The target was an OB-fold domain-containing protein from Solirubrobacterales.

Target sequence: MEPSPAAVVAEHAAHGRLAFQRDREGRAVWPPRVGGFTWAVSAGRGAVYASTTARPRGEEPYDVSLIDLDEGFRIMSRVVGAPVAIGTRVRAVWQDGLVLFEADPDRSAEVAGPSPR

Starting minibinder: MRTYRRRVRLADGRQVIVYVDDLGQFNIAAPRDADLREVLQAAGEALFGDVPVRVTEDADGSWTIEPEDDQ

The predicted pose of the binder on its target:
């Protein structure tokens, strides 16, 4: 009963959950892969590591940001209402089957960065 | 298979992987402390169809990625 990593991610995404993996030391593993990793569900909270705008020729610019999830893995996604400053606290939202992020209302002010140390 | 995956070697010898996940969205795996410009260069090239891109850090610390038309 070991579905592929892709199937696991897709099943969680269908229920609004962001699945990731942990190694034997509990460290986050991304991207998900076969092997001796355990599955976990992210709380969906993190911070903007890089705020980036893609400007394709002849099309609307769009956000392509890097998000540091609090569990210790980083993914590329979009922030709704971008651009936002690096270090902005964000939380996962789901749109059209994709995980996106939005500023977290409790932590949206320009406070401490994702890791000041 | 039908999975997009590009490995790009960074100047320090480590790798960035840009791939299309099962939801059809581009994603990235890179060392946590990788040089951001190099990471964004790799991501941008993939996003724009494996063509050269210009990566610019803006005054506010954000980044812009756009196609590079000239050499």
């Amino acid at each position: 009963m070991e579905p592929s990593p892709a199937a696991v991610v897709a099943e969680h995404a269908a229920h609004g959950r962001l699945a990731f993996q942990r190694d034997r030391e509990g460290r986050a593993v991304w991207p998900p892969r076969v092997g001796g990793f355990t599955w976990a569900v992210s709380a969906g909270r993190g911070a903007v590591y890089a705020s980036t705008t893609a400007r394709p020729r002849g099309e609307e610019p769009y956000d392509v940001s890097l998000i540091d999830l609090d569990e210790g893995f980083r993914i590329m996604s979009r922030v709704v209402g971008a651009p936002v400053a690096i270090g902005t606290r964000v939380r996962a939202v789901w749109q059209d089957g994709l995980v996106l992020f939005e500023a977290d209302p409790d932590r949206s002010a320009e406070v401490a960065g994702p890791s000041p140390r | 298979m039908r999975t997009y995956r590009r490995r790009v070697r960074l100047a320090d010898g480590r790798q960035v992987i840009v791939y299309v996940d099962d939801l059809g969205q581009f994603n990235i795996a890179a060392p946590r402390d990788a040089d951001l410009r190099e990471v964004l260069q790799a991501a941008g090239e993939a996003l724009f169809g494996d063509v050269p891109v210009r990566v610019t850090e803006d005054a506010d610390g954000s980044w812009t990625i756009e196609p590079e038309d000239d050499q």

All structures and binding changes here were computed predictions, not measurements.

## Mutant 1: Q25H+R32H+S62A

In the starting binder, our first reference, strand residues Gln25 and Ser62 rested on target Leu98 and Ser51. Loop residue Arg32 made a backbone hydrogen bond to target Arg74, bringing like charges together. The mutant was predicted to be damaging. His32 still met Arg74, but both strand contacts faded and binder Tyr19 lost its hydrogen bond to target Trp30, perhaps outweighing any relief from repulsion.

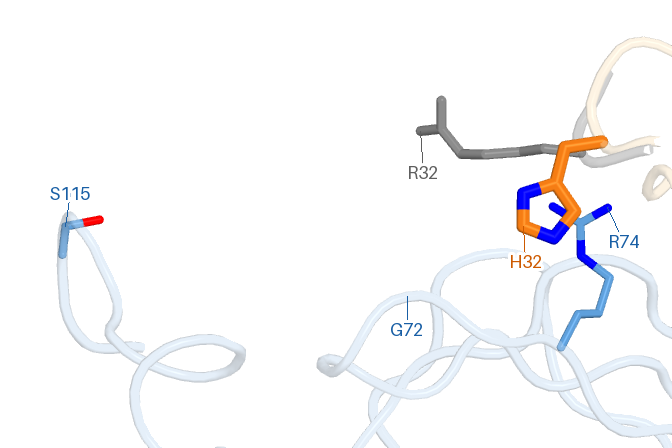
R32H beside target Gly72, Arg74 and Ser115, with the old side chain gray, the new orange and the target blue. These views use one predicted model apiece and draw its polar contacts as dashes; a bond that most other predictions lack is treated as absent in the text.

## Mutant 2: L23H+I28M+I65P

Binder loop residue Leu23 grazed target Ala13, Gly97 and Leu98. In the strands, Ile28 contacted target Met76, and Ile65 paired backbones with target Thr53 and Arg55. These mutations were predicted to be severely damaging, and no reliable binding arrangement emerged. Proline lacks an amide hydrogen and may have broken the pairing, though it was not tested alone.

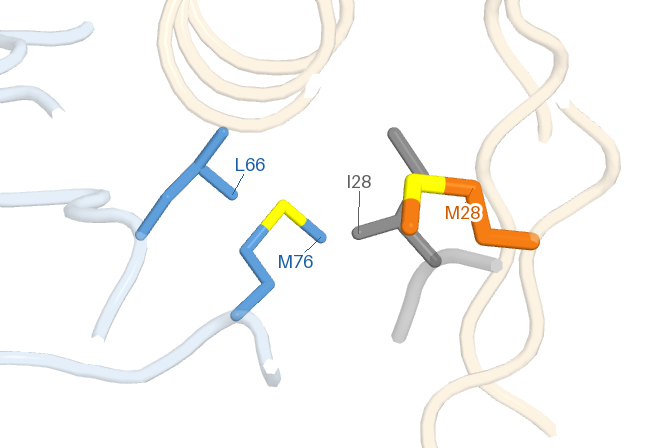
I28M, overlaid on the earlier pose, near target Leu66 and Met76.

## Mutant 3: F26Y+R32Y+L36I

Binder strand residue Phe26 brushed target Met76, Arg32 bonded to target Arg74, and helical Leu36 lay against target Tyr49 and Ala50. The prediction was strongly damaging. Tyr32 spread across target Gly72, Phe73 and Arg74, and Ile36 traded Ala50 for Leu66. However, Tyr26 held no consistent contact and binder Tyr19 again lost its hydrogen bond, possibly the costlier changes.

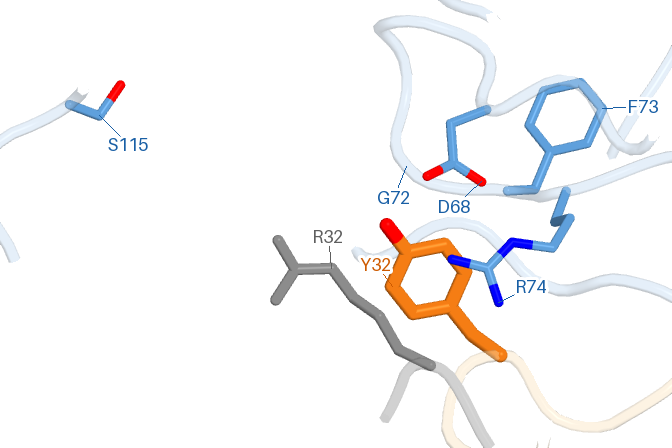
R32Y near target Gly72, Phe73 and Arg74.

## Mutant 4: L23Q+L36V+F48N

Binder Leu23 skimmed the target, while on the helix Leu36 met target Tyr49 and Ala50, and Phe48 covered target Ala54, Arg55 and Pro56. Replacing all three was predicted to be very damaging. The binder could not be placed reliably, plausibly because smaller or polar side chains offered too little hydrophobic surface.

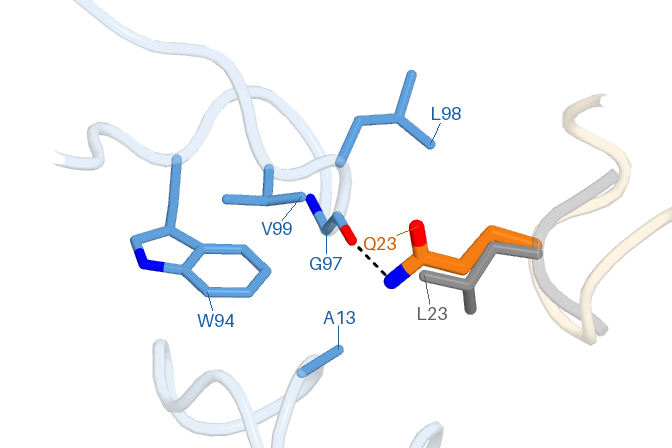
L23Q near target Ala13, Trp94 and Leu98.

## Mutant 5: R32P+L40F+W63F

Binder Arg32 faced target Arg74, helical Leu40 scarcely reached target Thr52, and strand residue Trp63 paired backbones with target Ser51 and Thr53. This combination was predicted to be advantageous and became the reference.

Pro32 made backbone hydrogen bonds to target Tyr49 and Arg74, Phe40 settled against target Ala50, Thr52 and Leu66, and Phe63 preserved the pairing. Fuller packing and less charge repulsion probably helped, although no mutation could be credited alone.

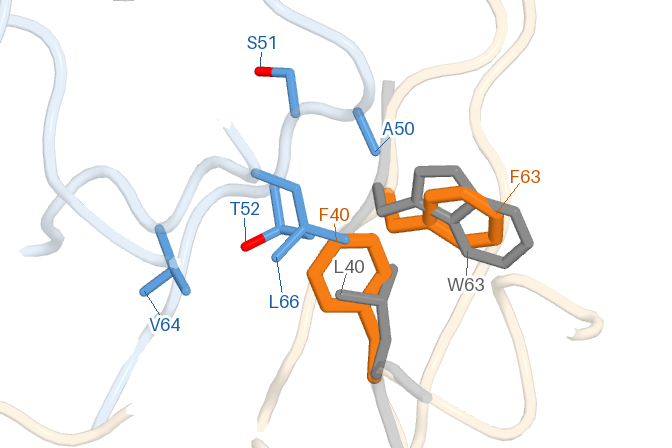
W63F and L40F near target Ala50, Ser51, Thr52 and Leu66.

## Mutant 6: Q25E+T64S

In the binder's strands, Gln25 touched target Leu98 and hydrogen-bonded to the Val99 backbone, while Thr64 leaned on target Arg55. The pair was predicted to be highly damaging, leaving no dependable complex. Charged glutamate cannot donate a side-chain hydrogen bond as glutamine can, and serine lacks threonine's methyl group; either might have mattered.

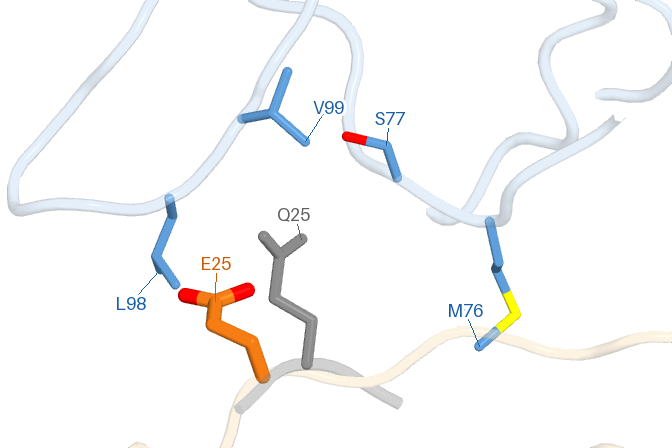
Q25E, overlaid on the earlier pose, near target Leu98 and Val99.

## Mutant 7: F40M+F48D

On the binder's helix, Phe40 covered target Ala50, Thr52 and Leu66, and Phe48 spanned target Ala54 through Pro56. Losing both rings was predicted to be severely damaging. The binder's placement became uncertain, perhaps because flexible methionine and charged aspartate could not replace those broad nonpolar faces.

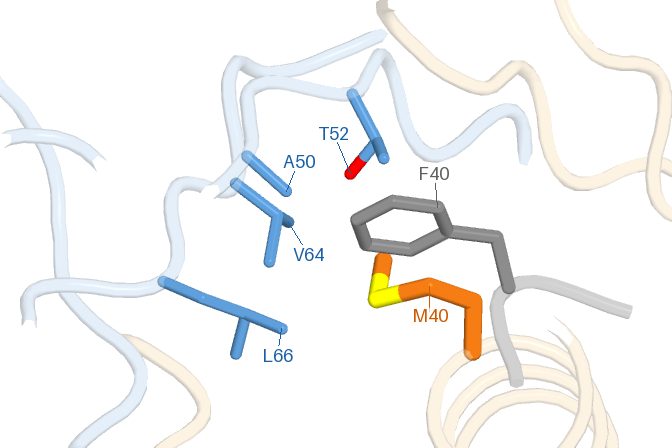
F40M near target Ala50, Thr52, Val64 and Leu66.

## Mutant 8: F26S+N27S+F48A

Binder Phe26 grazed target Met76, its strand neighbour Asn27 touched target Ile75 and bonded to the Met76 backbone, and Phe48 covered target Ala54 through Pro56. The computed effect was strongly damaging. Both serines made only glancing contact, Ala48 held none steadily, and binder Asp22 left target Ala6 and Val9. The shorter side chains probably loosened several patches together.

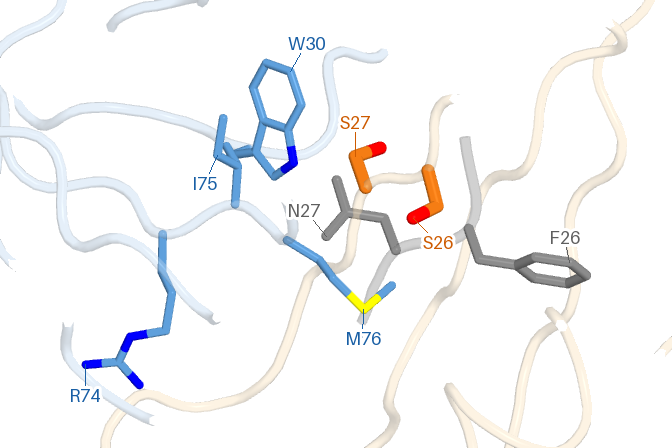
N27S and F26S near target Trp30, Ile75 and Met76.

## Mutant 9: F40L+S62R

Binder Phe40 lay on target Ala50, Thr52 and Leu66, and Ser62 on target Ser51. This mutant was predicted to be damaging. Arg62 added contact with target Pro83 and a hydrogen bond to the Val84 backbone, but Leu40 hardly reached its patch. That suggested the ring mattered, though arginine may have carried its own cost.

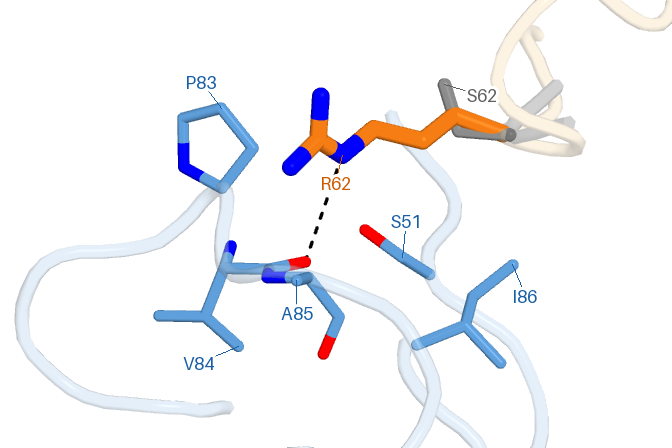
S62R near target Ser51, Pro83 and Val84.

## Mutant 10: F63V+E66A+P67G

Along the binder's last strand, Phe63 paired with target Ser51 and Thr53, Glu66 brushed target Arg55, and Pro67 met target Pro56 and Arg57. The changes were predicted to be very damaging, and no trustworthy arrangement was found. Reduced packing and glycine's flexibility may have unsettled the strand.

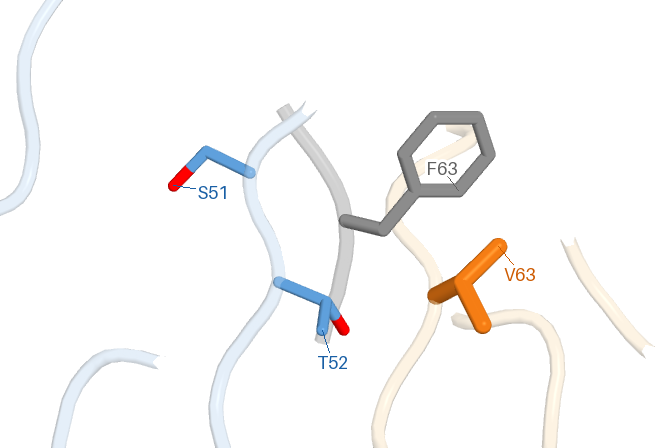
F63V beside target Ser51 and Thr52.

## Mutant 11: A29D+P67Y

In the binder's strands, Ala29 had no lasting target contact, while Pro67 adjoined target Pro56 and Arg57. Predicted to be advantageous, both mutations joined the reference.

Asp29 lightly touched target Pro31, Tyr67 kept proline's partners, and binder Phe63 gained a backbone hydrogen bond to target Thr52. Tyrosine may have offered a broader face and better strand geometry, although Asp29 could also have contributed.

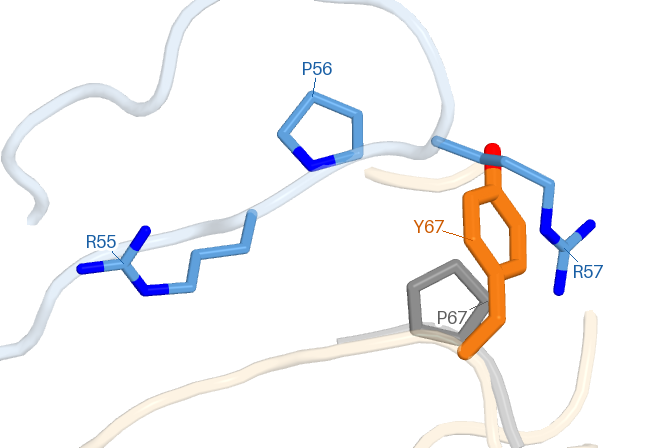
P67Y beside target Arg55, Pro56 and Arg57.

## Mutant 12: G61L+S62Y

Early in the binder's last strand, Gly61 skimmed target Ile86 and Ser62 met target Ser51. Enlarging both was predicted to be highly damaging. Leu61 engaged Ile86 and Tyr62 reached target Pro83, but contacts with target Val9, Ile75 and Trp94 disappeared. The added bulk may have shifted the binder.

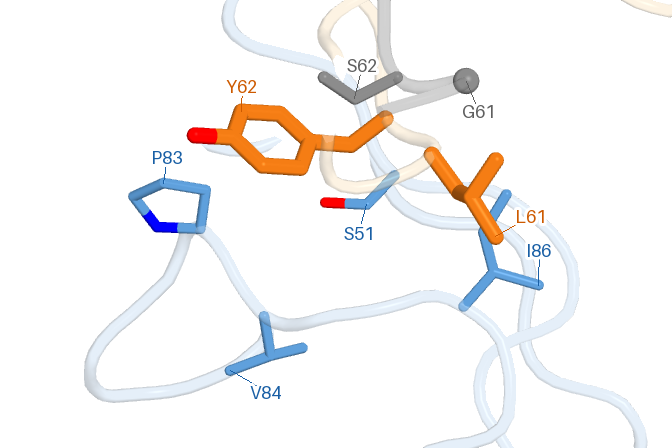
S62Y and G61L near target Ser51, Pro83 and Ile86.

## Mutant 13: N27G+S62A

Binder Asn27 lay against target Ile75 and Met76, bonding to the latter's backbone, and Ser62 touched target Ser51. Trimming them was predicted to be damaging. Both replacements made only faint contact, and the binder's loop withdrew from target Val9 and Trp94. Losing asparagine's hydrogen bond was a plausible contributor.

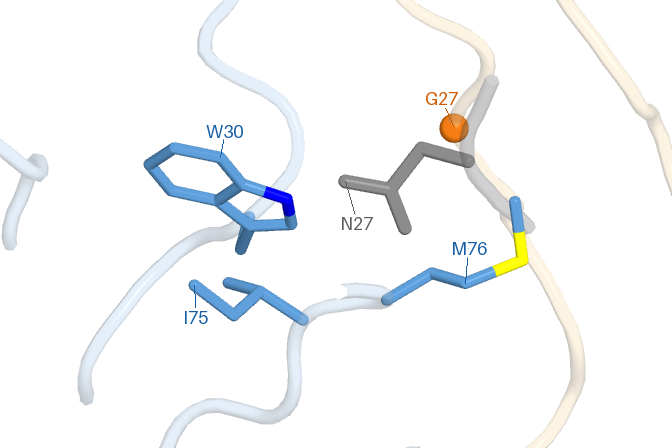
N27G near target Trp30, Ile75 and Met76.

## Mutant 14: L23P+Y67P

Binder Leu23 by now nestled among target Val9, Trp94 and Val99, while Tyr67 covered target Pro56 and Arg57. Here the predicted effect was damaging. Pro67 kept the same partners, but Pro23 met target Leu98 instead, and binder Asp22 lost target Ala6 and Val9. Proline may have reshaped the loop, and removing tyrosine's ring may also have hurt.

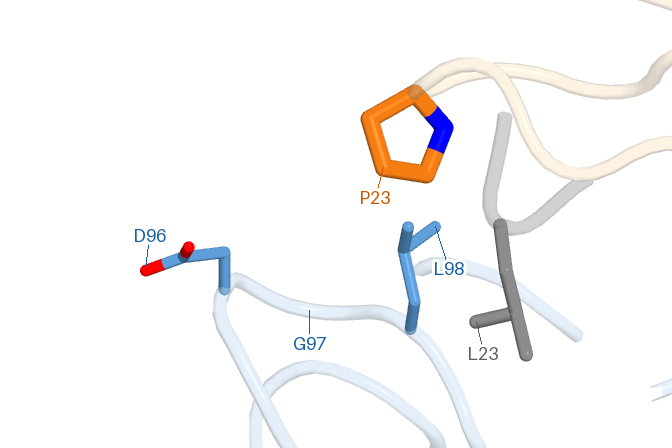
L23P, with the old binder overlaid on the new pose, near target Asp96, Gly97 and Leu98.

## Mutant 15: D22M+G61I+Y67M

Binder loop residue Asp22 touched target Ala6 and Val9, Gly61 grazed target Ile86, and Tyr67 covered target Pro56 and Arg57. The trio was predicted to be severely damaging. Met22 added target Pro5 and Pro32, and Ile61 engaged Ile86. Yet Met67 lost Pro56, binder Ser62 left target Ser51, and Phe63 lost its bond to target Thr52, suggesting a disturbed strand.

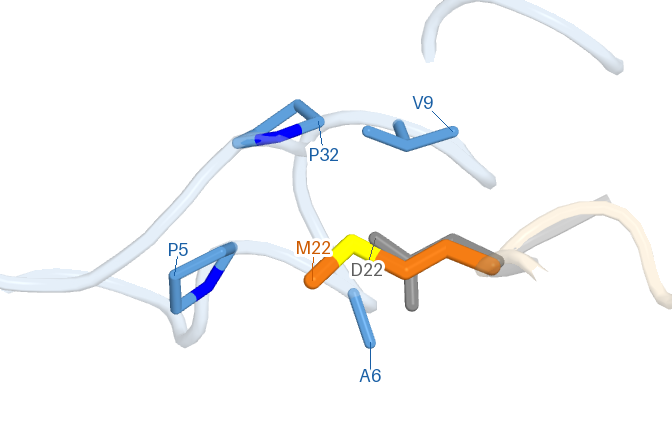
D22M near target Pro5, Ala6, Val9 and Pro32.

## Mutant 16: F48L+S62T+D69E

Binder Phe48 spanned target Ala54 through Pro56, Ser62 met target Ser51, and tail residue Asp69 formed a salt bridge with target Arg57. These conservative mutations were predicted to be damaging. Thr62 added target Ile86, but Leu48 retained only Pro56 and Glu69 lost the bridge. Shape and length apparently mattered alongside chemical class.

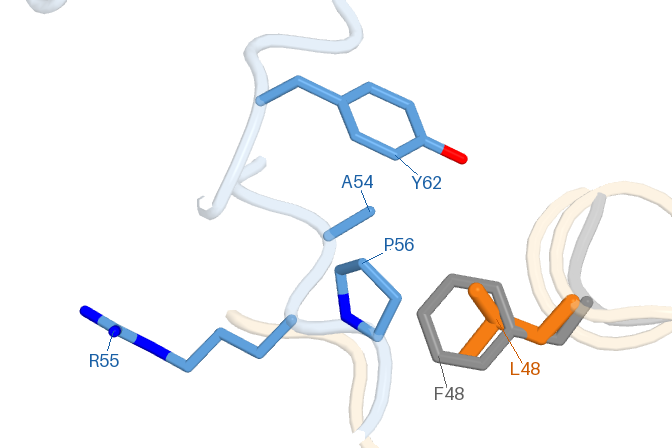
F48L near target Ala54, Arg55, Pro56 and Tyr62.

## Mutant 17: N27F+F48Y

Binder Asn27 bonded to the target's Met76 backbone, and Phe48 rested on target Ala54 through Pro56. This pair was predicted to be strongly damaging. Tyr48 gained a hydrogen bond to the Arg55 backbone, but Phe27 met target Trp30 instead, and the binder's loop left target Ala6 and Val9. Replacing a bonding amide with a bulky ring may have been costly, though neither mutation was isolated.

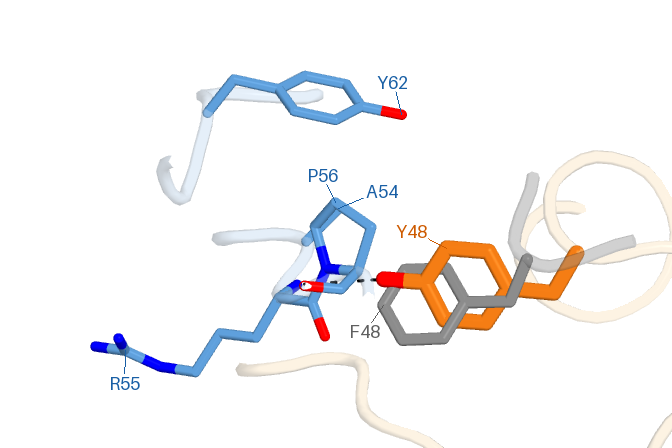
F48Y near target Ala54, Arg55, Pro56 and Tyr62.

## What the target favored

The best design was mutant 11, carrying A29D+R32P+L40F+W63F+P67Y. Together, these were predicted to be highly advantageous over the start, with a confidently modelled interface.

Final sequence: MRTYRRRVRLADGRQVIVYVDDLGQFNIDAPPDADLREVFQAAGEALFGDVPVRVTEDADGSFTIEYEDDQ

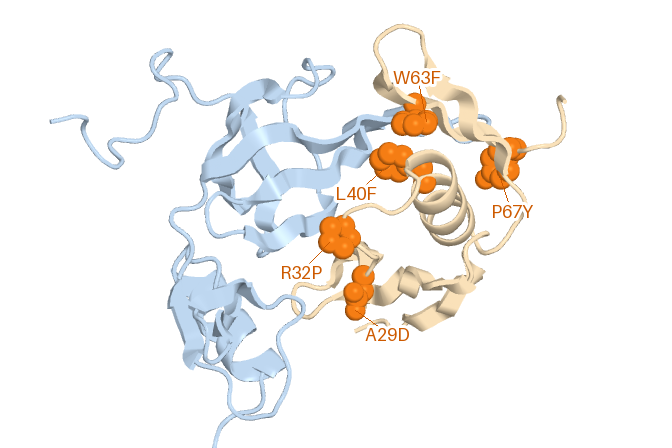
The final complex, with the target pale blue, the binder pale orange and side chains differing from the start as orange spheres.

The predictions favored a binder strand whose residues 63 and 65 paired backbones with target Ser51 through Arg55, followed by Tyr67 against target Pro56 and Arg57, and Asp69 bridging to that arginine. They also favored a hydrophobic helix face of Leu36, Phe40, Leu47 and Phe48. Elsewhere on the binder, they preferred amides at 25 and 27 for bonding to the target backbone, Asp22 and Leu23 near target Val9, and uncharged proline at 32 beside target Arg74.

Because mutations always came in groups, these preferences remained inferences. Within that limit, the predictions argued against bulk at binder positions 61 and 62, proline at 23 or 65, removing the rings at 40 and 48, and gaining new contacts at the expense of established ones.